# Mutating a nanobody against an Actinoplanes CdiI domain protein

The target was a CdiI immunity protein domain-containing protein from Actinoplanes.

Target sequence: MDMSDLPEPLRARMAERDARSSMKVLQDFVARYLPEADGVEEMRADFLYTAGYNVSSLRQDLKAIEAVLAERPAAGVLSRLVAWEGNWVLDDPSDEGAARFLGELAQVLREVIGRAEAG

Starting nanobody, numbered sequentially along the chain: QVQLVETGGGLVQAGGSLRLSCVASGGTFSILLMGWFRQAPGKERDFVAGIYISSGVLYYQDSVKGRFTISRDNAKNTVYLQMNSLKPEDTAVYYCKAIIRDLSSGGLGVEVWGRGTLVTVSS

All structures and effects on binding here are a prediction model's presumably reasonable guesses, and none was measured.

## CDR2 at the target helix, CDR3 at the adjoining loop

Round 1 made two mutations in the nanobody, G to L at position 50 and Y to F at position 59. Predicted affinity was lower, so the starting design remained the baseline. G50 had only grazed target W84, while Y59 had rested against target S79, R80 and W84 and hydrogen-bonded to the backbone of P93. Phenylalanine lacks the hydroxyl for that bond, but the variant had no reliable placement and neither mutation could be blamed alone.

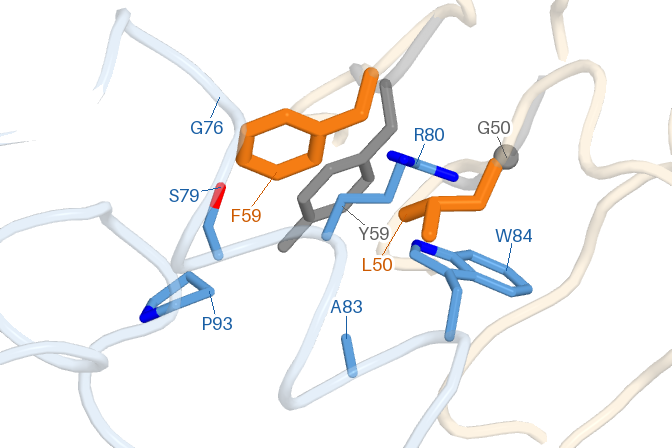
G to L at position 50 and Y to F at position 59 on the baseline pose, with old side chains gray, new ones orange, and target residues including R80, W84 and P93 blue. Each close-up shows one of several predicted models, with close polar atoms joined by dashes; the text follows the consensus of the predictions, so the two can differ.

Round 2 changed I to P at position 99, giving a design less likely to bind, by the model. I99 had leaned on target N87, and with proline the binding mode became uncertain. The ring may have bent the CDR3 backbone or offered too little reach.

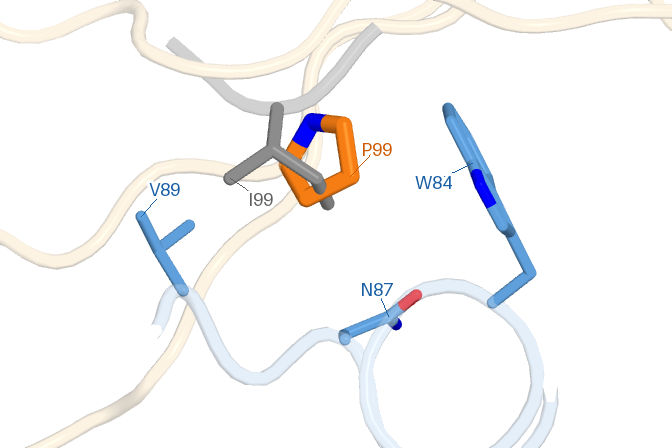
I to P at position 99, with target W84, N87 and V89.

In round 3, Y to R at position 59 gave what was expected to be a weaker binder. No dependable contacts replaced those of Y59 along the target helix. A positive charge beside target R80 was plausibly unfavorable.

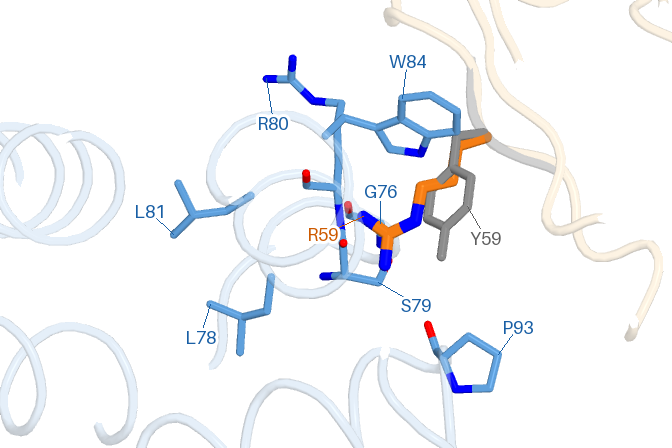
Y to R at position 59 on the baseline pose, near target S79, R80 and W84.

Round 4 tried Y to M at position 59, and the modelled interface improved. M59 still touched target S79 and R80 but gave up W84 and the hydrogen bond to P93. Binder Y52 also lost its bond to the backbone of target L90. These losses did not explain the gain, though a flexible nonpolar chain may have fitted the helix more easily than a rigid ring. M59 entered the baseline.

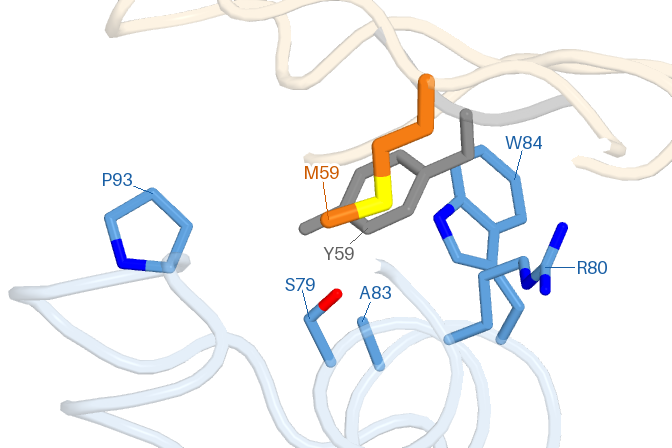
Y to M at position 59, with target S79, R80, W84 and P93.

Round 5 combined I to M at position 51 with I to Q at position 99. The modelled interaction got weaker. I51 had hardly reached target W84, whereas I99 had lain against target N87. A polar amide may have been a poor substitute there, but the variant's placement was doubtful and the two effects were inseparable.

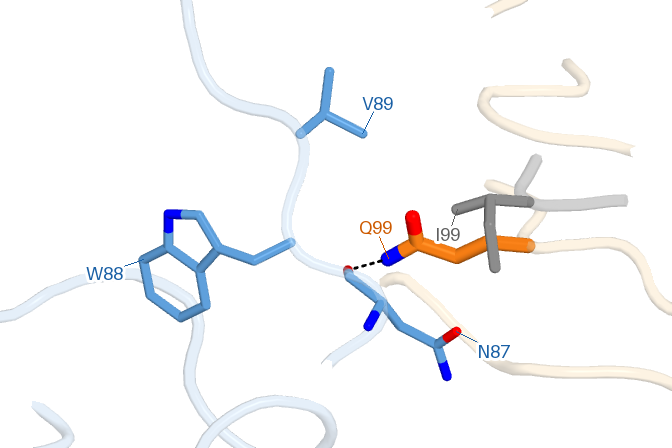
I to Q at position 99, beside target N87, W88 and V89.

## Around target N87 and V89

Round 6 paired L to F at position 32 with Y to W at position 52, and predicted affinity was far lower. L32 had touched target V89, and Y52 had covered target A83, V89 and P93. The model could not settle on a complex for the variant. Two enlarged side chains may have crowded V89, although either could have been responsible alone.

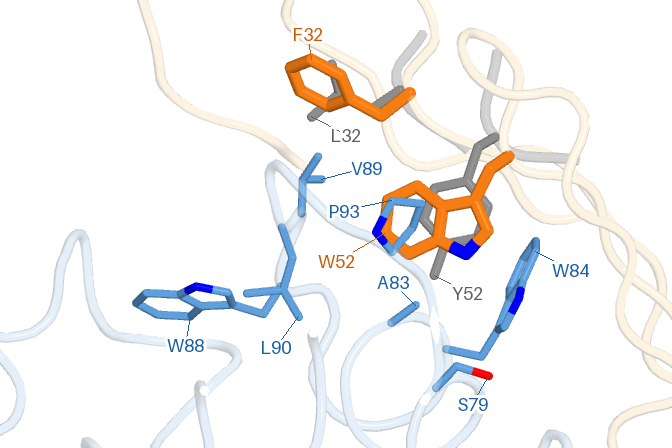
L to F at position 32 and Y to W at position 52, around target A83, V89 and P93.

Round 7 brought Y to F at position 52 and E to P at position 111. The design was expected to be a much stronger binder, and both mutations were carried forward. F52 kept target A83 and P93 while trading V89 for W84. Where E111 had hydrogen-bonded to target N87, P111 sat against it. Both mutations removed polar groups that are costly to bury, which may have suited this largely nonpolar patch, but their separate shares were unknown.

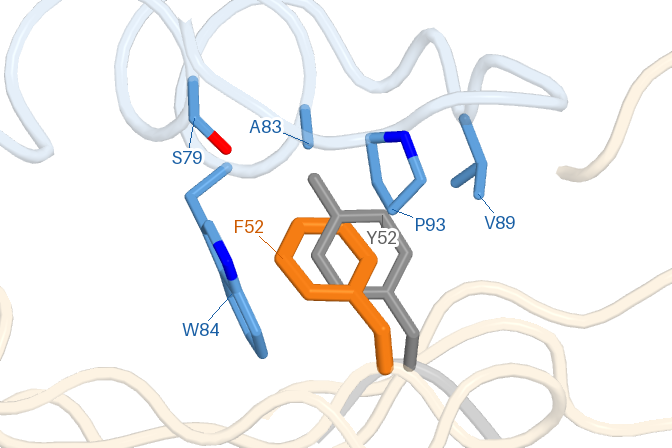
Y to F at position 52, with target A83, W84, V89 and P93.

With K to G at position 97 in round 8, the modelled interface deteriorated sharply. K97 had donated hydrogen bonds to target N87 and the backbone of W84. Glycine has no side chain to supply them and can loosen the base of CDR3, either of which might explain why no convincing complex emerged.

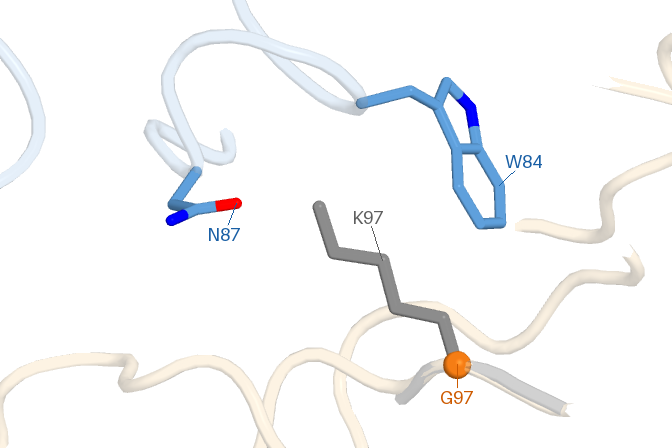
K to G at position 97 on the baseline pose, with target W84 and N87.

Round 9 changed M to A at position 34 and I to Q at position 99. By the model, the variant was far less likely to bind. M34 had only brushed target W84, I99 had by now been contacting both target N87 and V89, and their replacements could not be placed reliably. Lost nonpolar contact at 99 or a cavity in the nanobody core at 34 could have contributed, but neither was isolated.

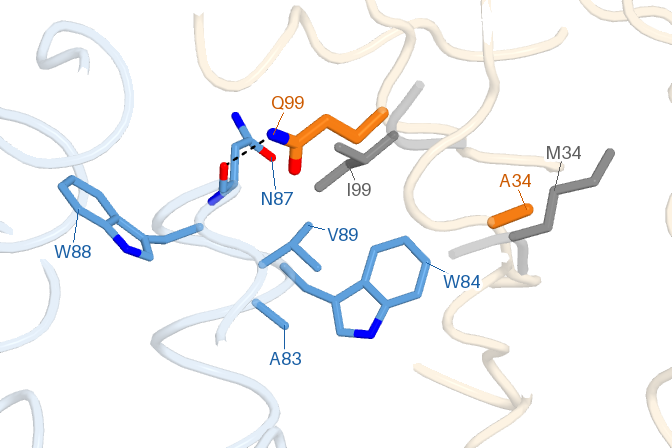
M to A at position 34 and I to Q at position 99, with target W84, N87 and V89.

## The far end of CDR3

Round 10 tested P to Q at position 111, and the modelled interaction got much weaker. The proline ring had rested on target N87. Glutamine could in principle hydrogen-bond to asparagine, but no trustworthy arrangement showed it doing so.

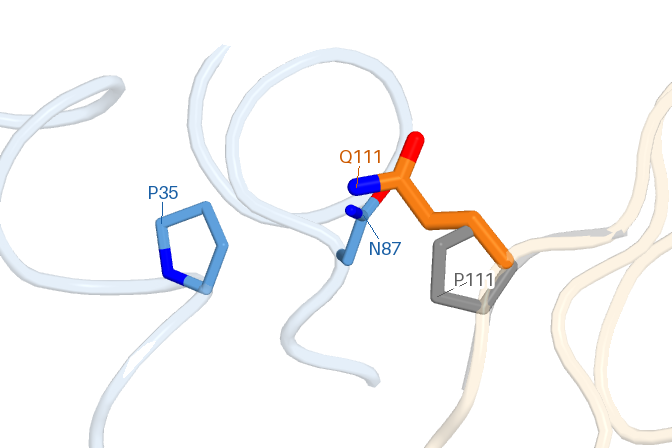
P to Q at position 111 on the baseline pose, near target P35 and N87.

In round 11, P to W at position 111 lowered predicted affinity greatly. The contact with target N87 gave way to an uncertain binding mode. The indole may have been too large for the space proline had filled.

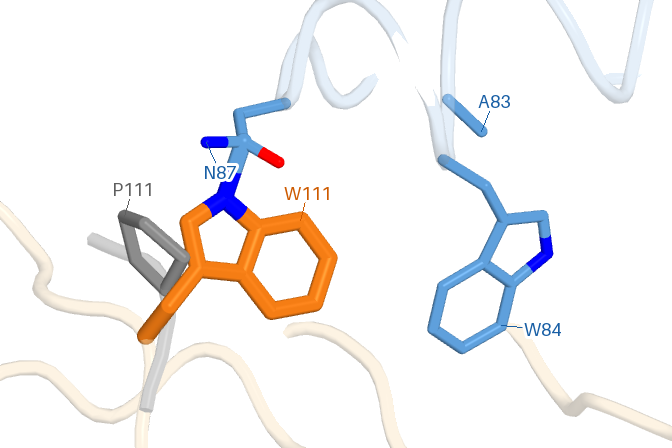
P to W at position 111, with target A83, W84 and N87.

Round 12 made P to I at position 111, and a much weaker binder was expected. Isoleucine is nonpolar and closer to proline in size, yet it found no secure position at target N87. Taken together, these replacements suggested that proline's compact shape or backbone constraint mattered more than hydrophobicity.

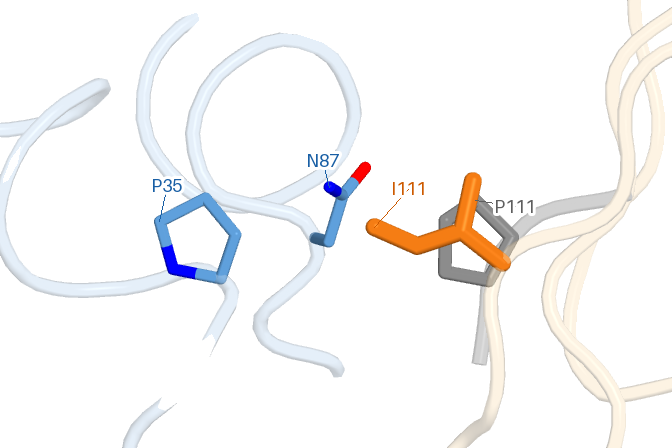
P to I at position 111, near target P35 and N87.

Round 13 changed L to Y at position 108, and the modelled interface deteriorated. L108 had lain against target D38 and W88, whereas Y108 held no consistent contact with the target. The longer, flat side chain apparently did not fit there.

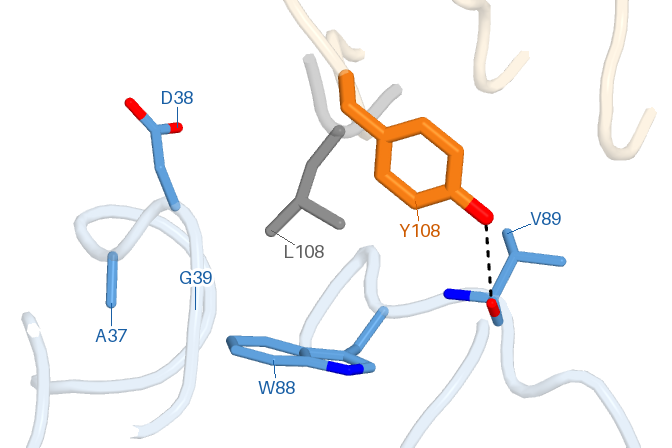
L to Y at position 108, with target A37, D38 and W88.

After L to M at position 108 in round 14, predicted affinity was lower. M108 reached target D38 and W88 just as leucine had, so the contacts did not explain the drop. Leucine's branched, less flexible shape may have fitted better.

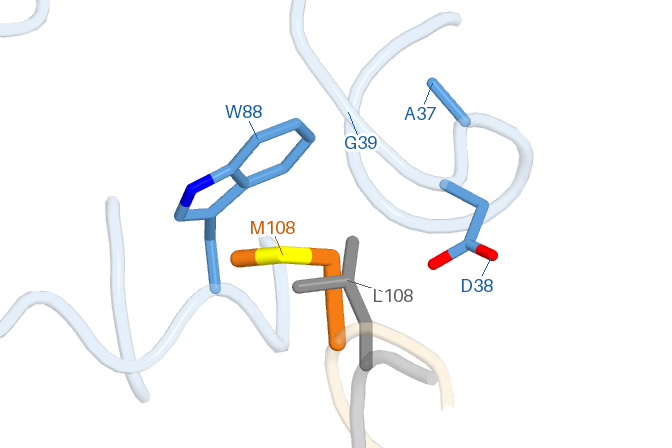
L to M at position 108, beside target D38, G39 and W88.

## The surface spanning target R80 to V89

Round 15 tried L to I at position 32. The modelled interaction became far weaker. I32 touched target V89 as L32 had, but binder L33 lost target A83 and binder I99 lost target V89. Moving the branch closer to the backbone may have shifted CDR1 and disturbed the neighboring packing.

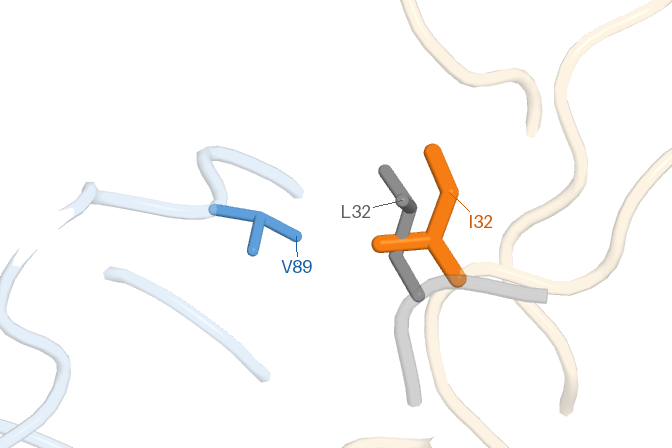
L to I at position 32, with target V89.

Round 16 combined L to H at position 33 with M to Y at position 59, leaving the design much less likely to bind, by the model. L33 had bridged target A83, W84 and V89, and M59 had met target G76, S79 and R80. The variant's geometry was unresolved. A polar imidazole probably suited that nonpolar cluster poorly, but the pair also undid round 4, so histidine could not take sole blame.

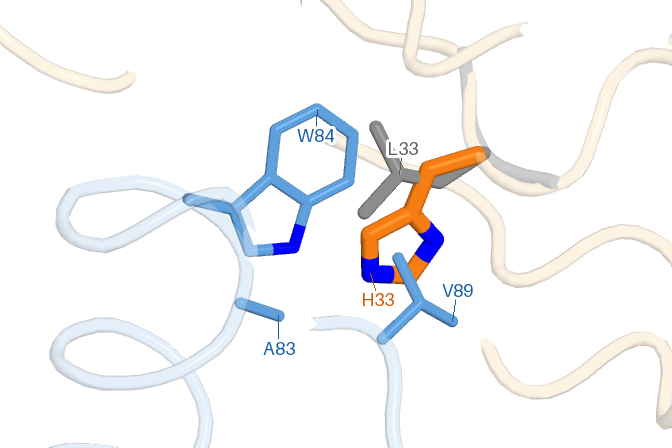
L to H at position 33 on the baseline pose, with target A83, W84 and V89.

In round 17, I to S at position 99 made predicted affinity far lower. S99 hydrogen-bonded to target N87 in place of isoleucine's packing against N87 and V89. The new bond apparently did not repay the lost nonpolar surface, consistent with the earlier variants at this position.

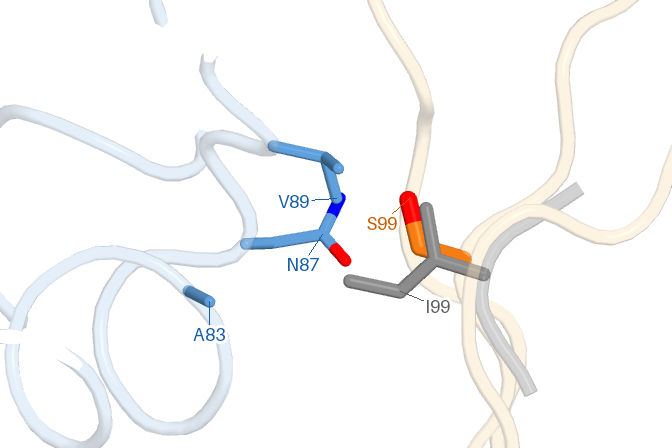
I to S at position 99, with target A83, N87 and V89.

Round 18 changed G to Y at position 50, and the modelled interaction got stronger. Glycine had scarcely met target W84, while Y50 lay against both R80 and W84. Binder K97 and I99 gained packing against target W84, and binder V57 reached target P93. In exchange, binder F47 lost target W84 and binder M59 lost target G76 and R80. The ring probably filled a gap beside arginine and tryptophan, both good partners for aromatics, so lack of room seemed an unlikely explanation for round 1. Y50 was kept.

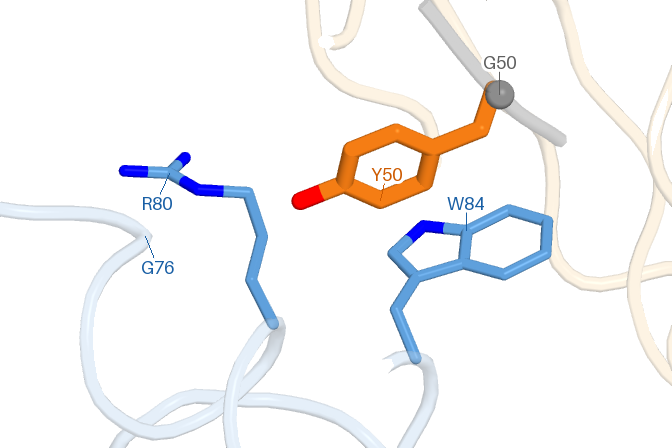
G to Y at position 50, with target G76, R80 and W84.

## The whole interface

The best design carried Y50, F52, M59 and P111. It had a confidently modelled interface and was expected to be a far stronger binder than the starting nanobody.

Final sequence: QVQLVETGGGLVQAGGSLRLSCVASGGTFSILLMGWFRQAPGKERDFVAYIFISSGVLMYQDSVKGRFTISRDNAKNTVYLQMNSLKPEDTAVYYCKAIIRDLSSGGLGVPVWGRGTLVTVSS

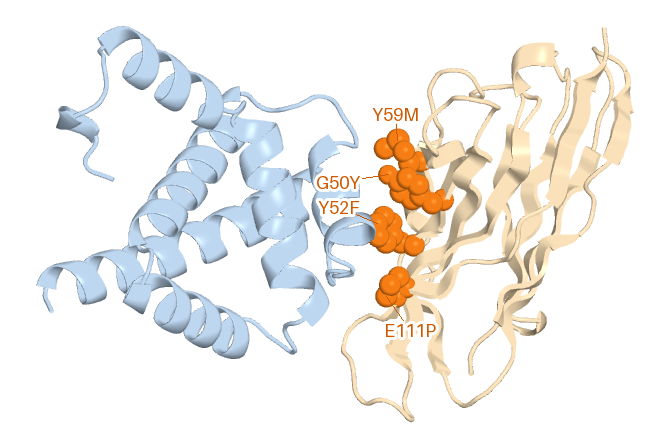
The final complex, with the target pale blue, the binder pale orange and side chains that differ from the start as orange spheres.

The predictions favor a mostly nonpolar binder face over target R80, A83 and W84 in the helix and N87, V89 and P93 in the loop. Target W84 is central, surrounded by binder L33, F37, Y50, K97 and I99.

On the binder, they favor tyrosine at 50, leucine at 32 against target V89, isoleucine at 99, proline at 111 against target N87, and leucine at 108 against target D38. Lysine is preferred to glycine at 97. Flexible methionine is favored at 59, although it was no longer a main contact in the final complex. Support for F52 and L33 comes only from paired mutations.

The predictions argue against arginine at 59, polar residues or proline at 99, replacing P111, and enlarging 32 and 52 together. They also call for care with conservative swaps, since isoleucine at 32 and methionine at 108 kept leucine's partners and still lowered predicted affinity.